The starting design is an 86-residue minibinder that lays its first strand along an edge strand of the putative N-acetyltransferase YafP from Bacillota and threads its C-terminal tail into a cleft. Every structure and binding outcome here is computed; nothing is measured.

Target: MKFREYQSSDLKEICELFYETITIINKYDYNDEQIRVWSNRRNVLLKQDNFFNSLYTIVAIENNKIVGYGNIDKNGYLDHLYVHKNYQRRHIATLLCDKLENYNKEIKELTVHSSITAKPFFEKRGYKVVKEQTVELDGVNINNYLMKKVIL

Starting design: MRIEDLDLTGYKSLEEFKRLMLERIRRVARENRARLYLYERGDNYYVVFEKGDRVWVFIIDENGQLIKQFSADYAESTDVPFQPFI

In silico complex, binder last:
């Protein structure tokens, strides 16, 4: 397993990974309409190479295939964390988070908006729920959790 | 009303902003045939209108204050928020 920074040629592959993870993994915790509006954000992601380049974005690679990716901004906000549907029980999310959380030593607090699906993962990593919220995507309400971890 | 002419200033809290303005925001989206995304990211609340590749972004802080407003194409900006959660 290798980890490296995102490059623009990765864009299509990580967008498909985003879509497949949501439609296959998150469907247990969300209804069909919620999955549709969330996963359809793939179409917007395909236009956002500059966004991925502007964050610390890393990919996990096995057998020349991207099996996971994640990113963090300069303020300690984890924006993306997605692992390939066939690699869910291989600690890839853990390894990605270890690298993202240690990217910038000046960060004192980590922040994420977690899906219902991801909440137990972040709780195990020491994040605490600050609040539950409802977001609206194209008229569809989807709940998530603002979670924070203080470091150092 | 055009999206860029929407005035989202003058509120005392994020709760007051949401209570008073969300239905008007939804109506402006329908009138402009724009998709609407409403979410929190970090400590801020985002109101995002999307039509084709163009977005209009309004960022409201936890005190209900509009702190940033801009429009951009997705391909040309690093500041356009994509989605609010993992």
């Amino acid at each position: 397993m290798k980890f490296r920074e995102y490059q623009s040629s990765d864009l299509k592959e990580i967008c498909e990974l985003f879509y497949e993870t949501i439609t296959i993994i998150n469907k247990y915790d969300y209804n069909d309409e919620q999955i549709r509006v969330w996963s359809n954000r793939r179409n917007v992601l395909l236009k956002q190479d500059n966004f991925f380049n502007s964050l610390y974005t890393i990919v996990a690679i096995e057998n020349n295939k991207i099996v996971g990716y994640g990113n963090i901004d300069k303020n300690g906000y984890l924006d993306h964390l997605y692992v390939h549907k066939n690699y869910q029980r291989r600690h890839i999310a853990t390894l990605l988070c270890d690298k993202l959380e240690n990217y910038n030593k000046e960060i004192k607090e980590l922040t994420v908006h977690s899906s219902i699906t991801a909440k137990p993962f972040f709780e195990k990593r020491g994040y605490k729920v600050v609040k539950e919220q409802t977001v609206e995507l194209d008229g569809v309400n989807i709940n998530n959790y603002l979670m924070k971890k203080v470091i150092l | 009303m055009r999206i860029e002419d929407l005035d989202l200033t003058g509120y005392k809290s994020l709760e007051e902003f949401k209570r008073l303005m969300l239905e008007r925001i939804r109506r402006v989206a329908r009138e402009n045939r724009a998709r609407l995304y409403l979410y929190e990211r970090g400590d801020n609340y985002y109101v995002v209108f999307e039509k084709g590749d163009r977005v209009w972004v309004f960022i409201i802080d936890e005190n209900g204050q509009l702190i940033k407003q801009f429009s951009a194409d997705y391909a040309e900006s690093t500041d356009v928020p994509f989605q609010p959660f993992i």

Binder Leu36 and Leu38 pair backbone to backbone with target Asp138 and Glu136. Around them, binder Arg26, Glu40 and Arg41 form salt bridges with target Glu136, Lys131 and Asp79. Binder Tyr74 rests on a target helix that carries the target's own Arg41. In the tail, Phe85 lies against target Trp38 and Ile142, and Ile86 sits in a pocket lined by target His80, Leu81, Tyr82, Val112 and Phe122. Each round mutates the working design, the best binder so far.

Round 1 makes Arg26Gln and Tyr74Arg. Judged against the starting design, the predicted hold on the target is looser. Gln26 reduces the salt bridge with target Glu136 to a hydrogen bond, and Arg74 puts a positive charge near target Arg41, where tyrosine made a hydrogen bond. Either could be costly, and neither is kept.

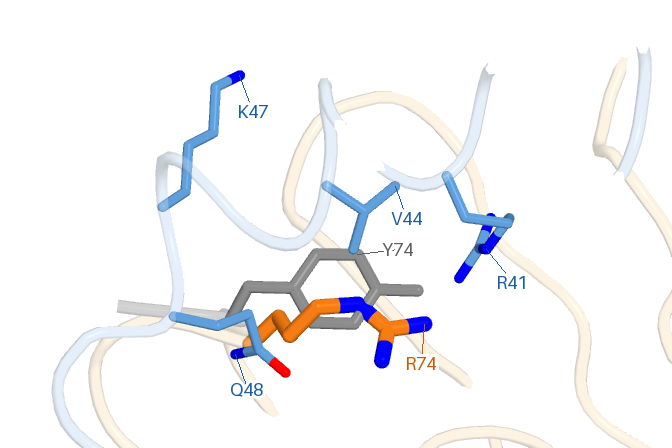
Tyr74Arg near target Arg41, Val44 and Gln48, with the old side chain gray, the new one orange and target residues blue. In every panel, a dashed line is a polar contact in that particular model; the text goes by what most predictions agree on, which may be fewer bonds.

Round 2 makes Glu40Arg and Arg41Glu, and this variant is predicted to bind far worse. The salt bridges to target Lys131 and Asp79 both vanish, along with packing against target Tyr77. The binder's net charge is unchanged, so the placement of the charges is probably what matters.

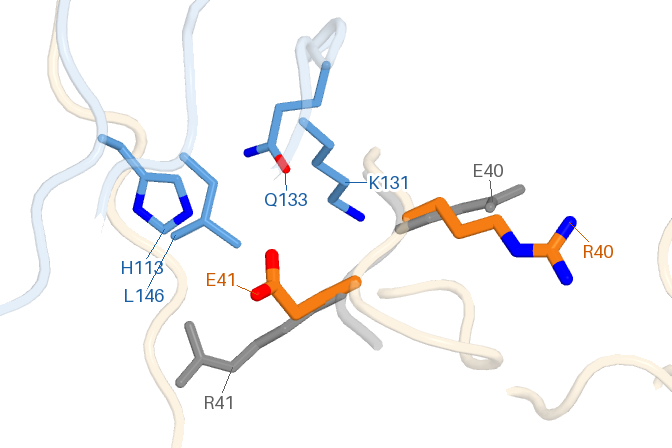
Glu40Arg and Arg41Glu near target His113, Lys131 and Gln133, with the old binder laid onto the new pose.

Round 3 makes Glu40Gln and Ile86Leu. Modelled engagement is comparable to that of the working design, which stands. Gln40 gives up target Lys131 and meets target His113. Leu86 still touches target His80, Leu81 and Phe122 but loses backbone pairing with target His113 and Ser115. Gains and losses may be cancelling.

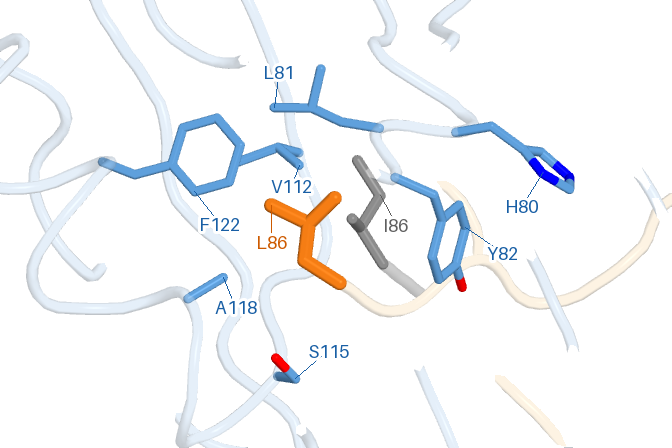
Ile86Leu among target His80, Leu81, Tyr82 and Phe122.

Round 4 tests Tyr74Ile, and the result is a gain in predicted binding. Isoleucine drops the hydrogen bond to target Arg41 and shifts its packing from target Val44 and Gln48 to Lys47 and Gln48. The backbone of binder Gly52 also picks up target Lys47. A compact nonpolar side chain may settle more easily against this helix. Tyr74Ile is carried forward.

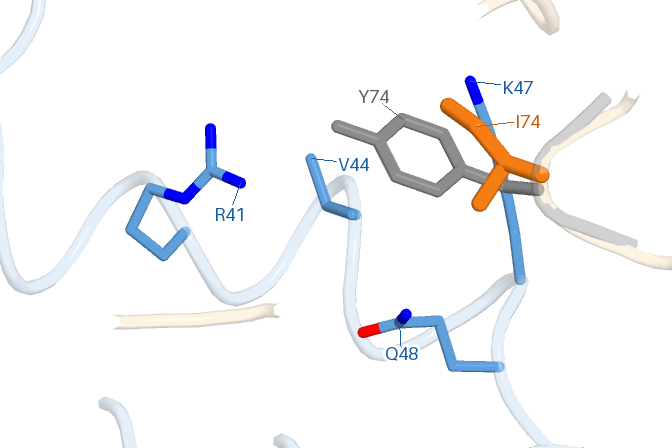
Tyr74Ile beside target Arg41, Val44, Lys47 and Gln48.

Round 5 makes Thr78Gln. Next to the working design, it is expected to bind equally well. Both side chains rest against target Asn50 and Ser54, so the longer polar group appears to add little. Thr78 stays.

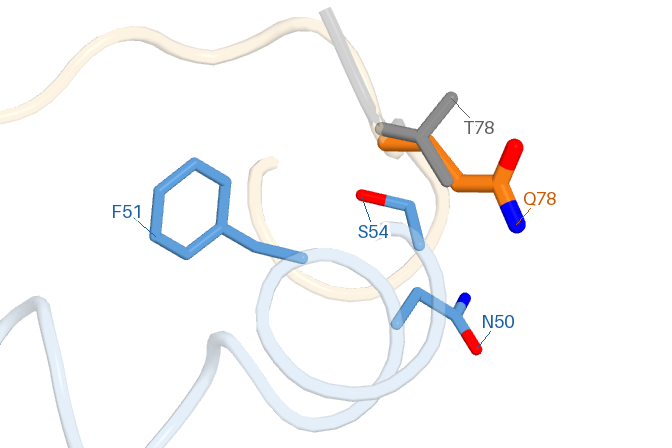
Thr78Gln beside target Asn50, Phe51 and Ser54.

Round 6 makes Gly52Glu and Ile86Glu, and the computed hold is looser. Position 52 loses its backbone hydrogen bond to target Lys47. Glu86 hydrogen-bonds to target Ser115 but no longer packs against target His80 or Val112. Taking a carboxylate out of water into a largely nonpolar pocket is a plausible cost, though the round does not isolate it.

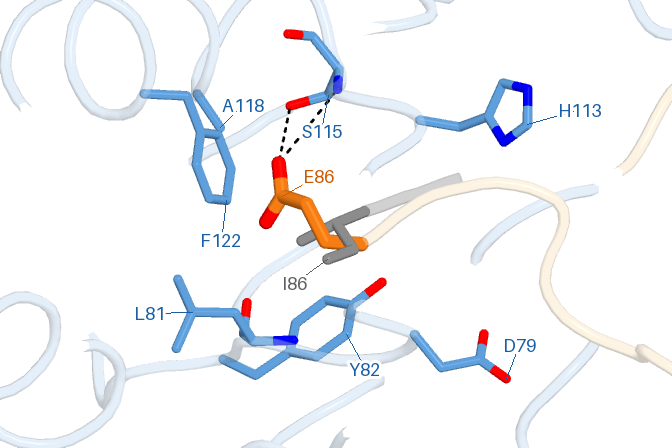
Ile86Glu among target Leu81, Tyr82, Ser115 and Phe122.

Round 7 makes Arg41Lys and Asp53Leu, giving a variant predicted to bind worse. Lys41 preserves the contacts with target Asp79 and Tyr77. Leu53 trades a salt bridge with target Lys47 for packing, and binder Gly52 loses its bond to that lysine. The contacts point toward position 53 without clearing Lys41.

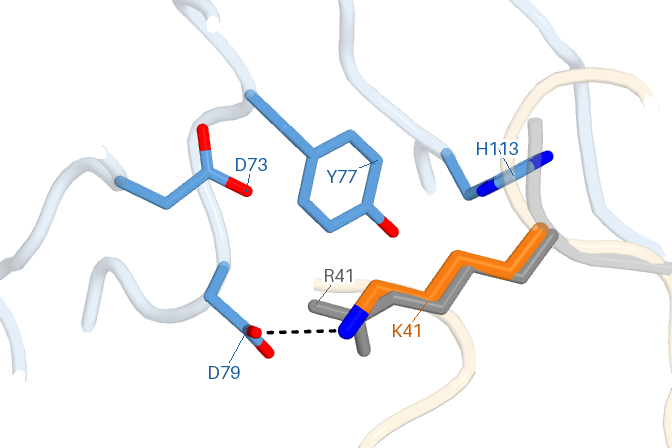
Arg41Lys near target Asp73, Tyr77 and Asp79.

Round 8 makes Ser77Tyr, and modelled engagement is reduced. Neither side chain does more than graze the target. Elsewhere, the links from binder Arg35 to target Asp138 and from binder Gly52 to target Lys47 disappear. The bulky ring may shift the pose, but its own contacts do not explain the loss.

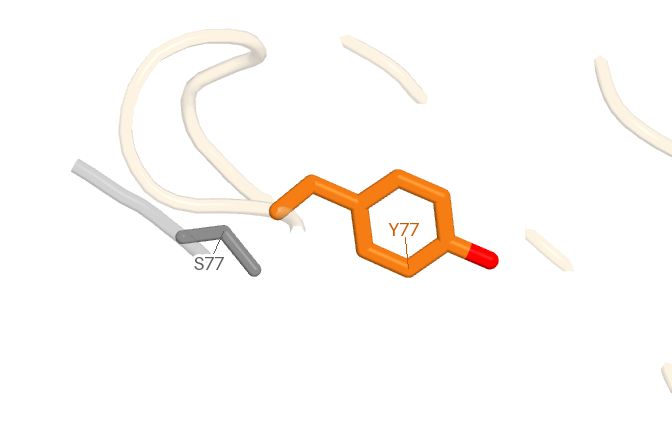
Ser77Tyr, with no target residue close enough to draw.

Round 9 tests Arg35Ser with Tyr37Leu, and the result is a predicted gain. Ser35 replaces the salt bridge to target Asp138 with a hydrogen bond, and binder Leu36 adds a backbone bond to the same residue. Leu37 keeps target Leu137 but leaves target Arg41. Smaller side chains may let the strands fit more closely, although neither mutation can be credited alone. Both join the working design.

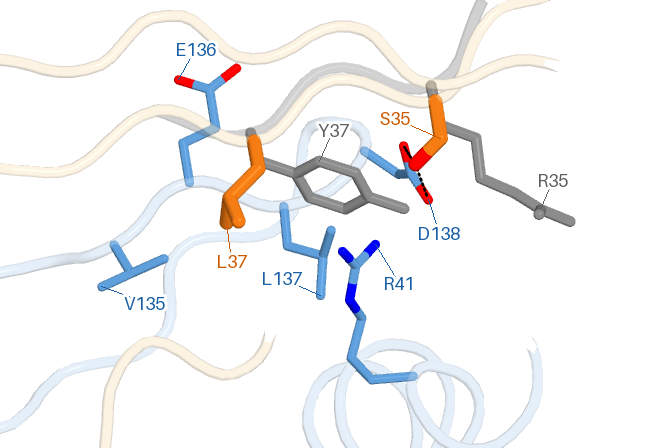
Arg35Ser and Tyr37Leu near target Arg41, Leu137 and Asp138.

Round 10 makes Phe85Leu, which is expected to bind as well as the working design. Leucine retains target Trp38 and Ile142, loses packing against target His113, Val135 and Asn144, and reaches target Tyr30. An aromatic ring seems optional here, but with no advantage to the change, Phe85 stays.

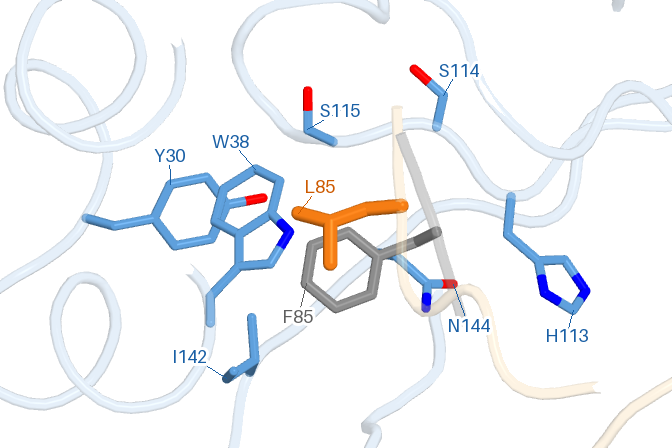
Phe85Leu among target Tyr30, Trp38, Ser115 and Ile142.

Round 11 makes Gln83Phe and Phe85Ile. The predicted hold is neither firmer nor looser. Position 83 leaves target Phe18, His80 and Tyr82 for a patch including target Trp38, Val135 and Leu137, while Ile85 sits much as leucine did. The tail apparently exchanges one adequate arrangement for another, and neither mutation is kept.

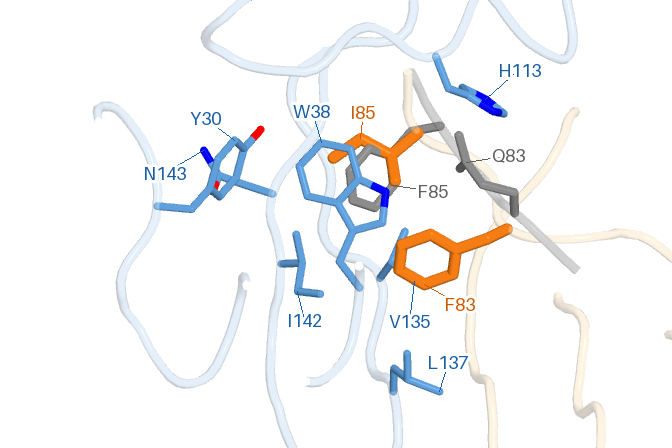
Gln83Phe and Phe85Ile among target Tyr30, Trp38, Val135 and Leu137.

Round 12 makes Leu37Pro and Ile74Leu, and this variant is computed to bind worse. Pro37 still touches target Leu137, and Leu74 adds target Val44 to Lys47, so the contacts offer no clear cause. Proline lacks a backbone NH and generally suits strands poorly, which makes it a suspect, but the altered branching at 74 could also matter.

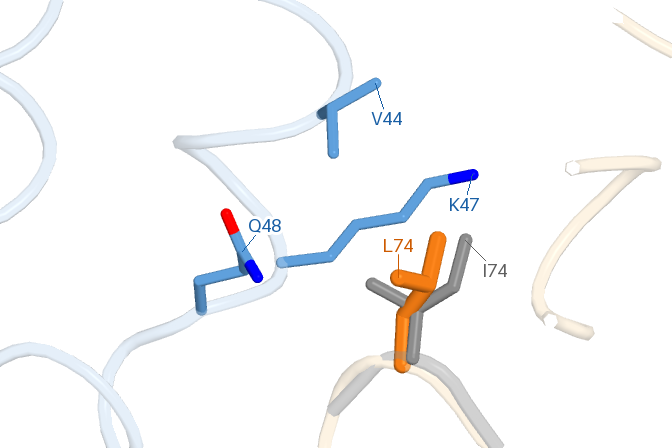
Ile74Leu beside target Val44, Lys47 and Gln48.

Round 13 makes Ser35His and Gly52Asp. Modelled engagement is comparable, and the working design stands. His35 maintains a hydrogen bond to target Asp138, and Asp52 maintains the backbone bond to target Lys47. Tolerance of an acid at 52 hints that Glu86 was the greater problem in round 6.

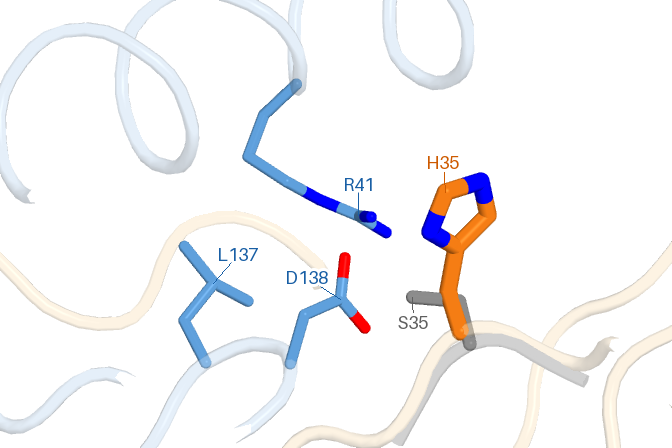
Ser35His near target Arg41, Leu137 and Asp138.

Round 14 tests Leu38Lys with Ile86Tyr, and the result is a large loss in predicted binding. Lys38 keeps its strand pairing and adds a salt bridge with target Glu136. Tyr86 loses target His80, Leu81, Val112 and Phe122, as well as the hydrogen bonds to target Ser115. The likeliest reading is that tyrosine is too big for the pocket, though Lys38 is not tested alone.

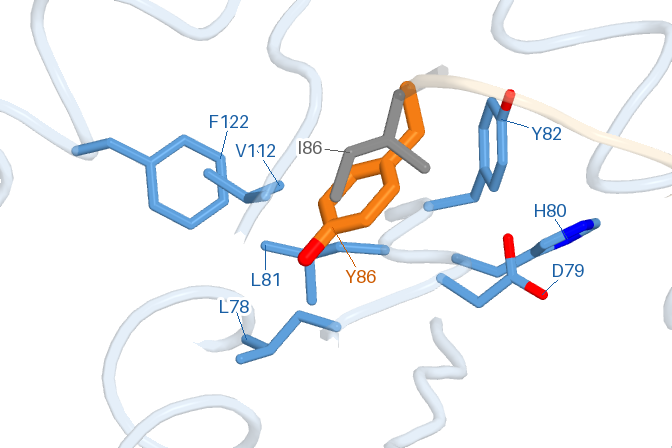
Ile86Tyr with target His80, Leu81, Tyr82, Val112 and Phe122.

Round 15 makes Leu37Ser and Glu50Gln. Next to the working design, the variant is predicted to bind equally well and is not adopted. Gln50 loses the salt bridge to target Arg41, while Ser37 gives up target Leu137 and hydrogen-bonds to that arginine, perhaps compensating in part.

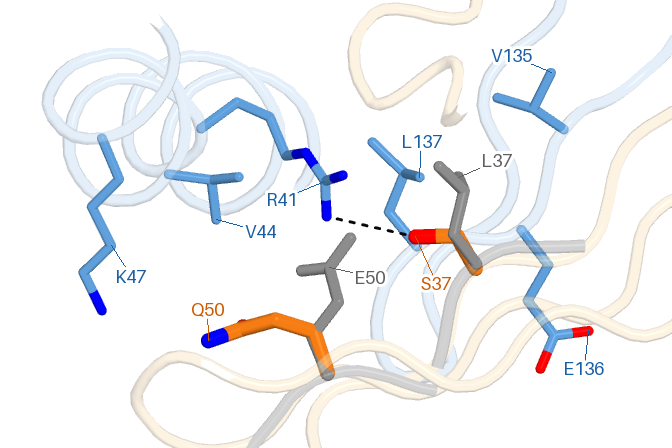
Leu37Ser and Glu50Gln near target Arg41, Val44 and Leu137.

Round 16 makes Ser77Val and Phe82Leu, and the computed hold is firmer. Where serine hardly reached the target, Val77 makes a backbone hydrogen bond to target Gln48, and binder Thr78 now meets target Phe51. Leu82 preserves phenylalanine's contacts with target Arg41, Val44 and Gln48. The loop may be better seated, through either mutation or both. The pair is carried forward.

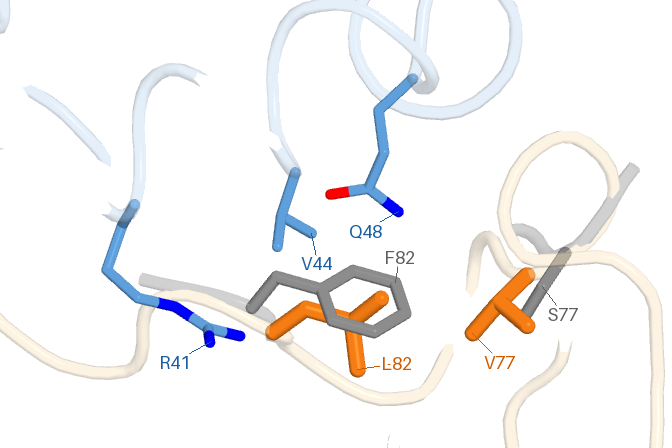
Ser77Val and Phe82Leu beside target Arg41, Val44 and Gln48.

Round 17 makes Val77Asn and Ile86Asn, giving a variant predicted to bind about the same. Asn77 loses the bond to target Gln48. Asn86 sheds some nonpolar packing but keeps its backbone pairing and hydrogen-bonds to the backbone of target Asp79 and Leu81. A small neutral amide may thus find enough partners to offset burial. The working design is unchanged.

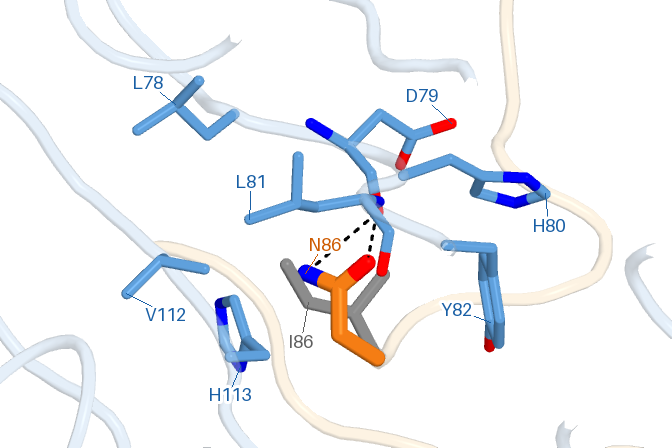
Ile86Asn among target Asp79, His80, Leu81 and His113.

Round 18 makes Leu20Ala and Val77Ala. Modelled engagement is comparable, and neither is kept. Position 20 has no lasting contact with the target either way. Ala77 loses the bond to target Gln48 at no evident cost, suggesting that this bond alone does not account for round 16.

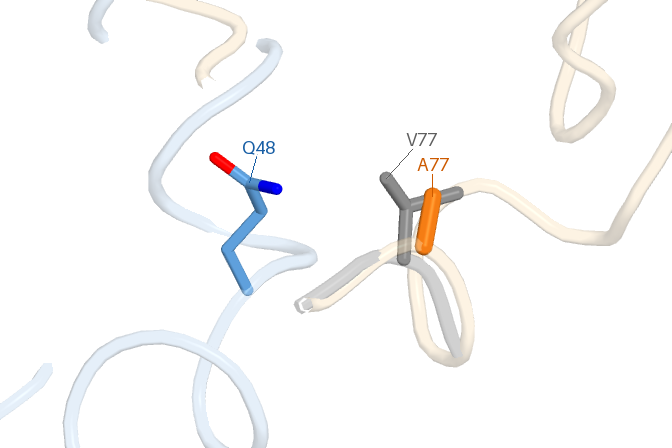
Val77Ala near target Gln48.

Round 19 tests Leu36Asn, and the result is predicted parity. Both residues hydrogen-bond to target Asp138 through the backbone, which probably explains why the side chain matters so little. Leu36 stays.

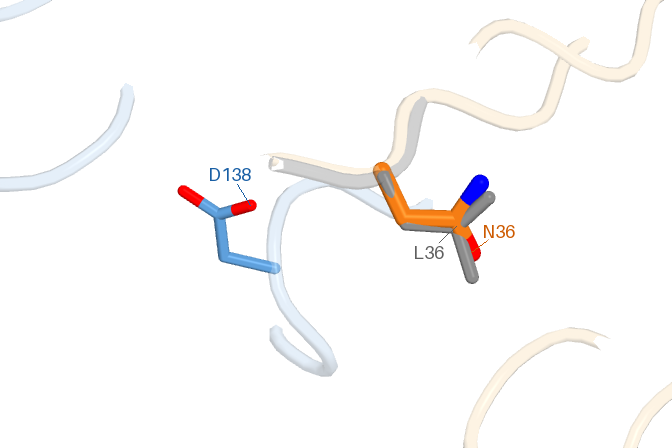
Leu36Asn beside target Asp138.

The best design overall comes from round 16 and carries Arg35Ser, Tyr37Leu, Tyr74Ile, Ser77Val and Phe82Leu. It is predicted to bind far better than the start, and its interface is modelled with confidence.

Final design: MRIEDLDLTGYKSLEEFKRLMLERIRRVARENRASLLLYERGDNYYVVFEKGDRVWVFIIDENGQLIKQFSADIAEVTDVPLQPFI

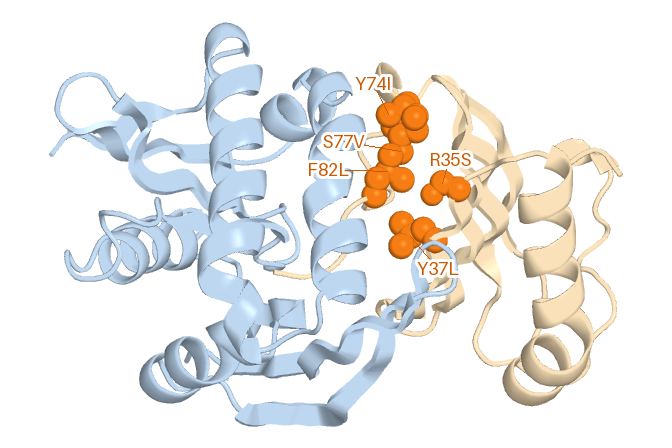
The final complex, with the target pale blue, the binder pale orange and side chains that differ from the start as orange spheres.

The predictions favor a binder that pairs a strand with target Glu136 to Asp138 and anchors its tail in the cleft. Binder positions 36 and 38 supply the backbone pairing, while serine at 35 and leucine at 37 together do better than arginine and tyrosine. Charge is best kept complementary, with binder Arg41 facing target Asp79 and binder Asp53 facing target Lys47, although the acids at 40 and 50 appear replaceable by glutamine. Along the target helix, the predictions favor compact nonpolar residues: isoleucine at 74, and valine at 77 together with leucine at 82. Position 85 accepts aromatic or aliphatic side chains against target Trp38, and position 86 suits an uncharged residue about the size of isoleucine.

The predictions argue against tyrosine at 77 and against swapping the charges at 40 and 41. With less certainty, since each comes with a second mutation, they also argue against arginine at 74, proline at 37, leucine at 53, and glutamate or tyrosine at 86.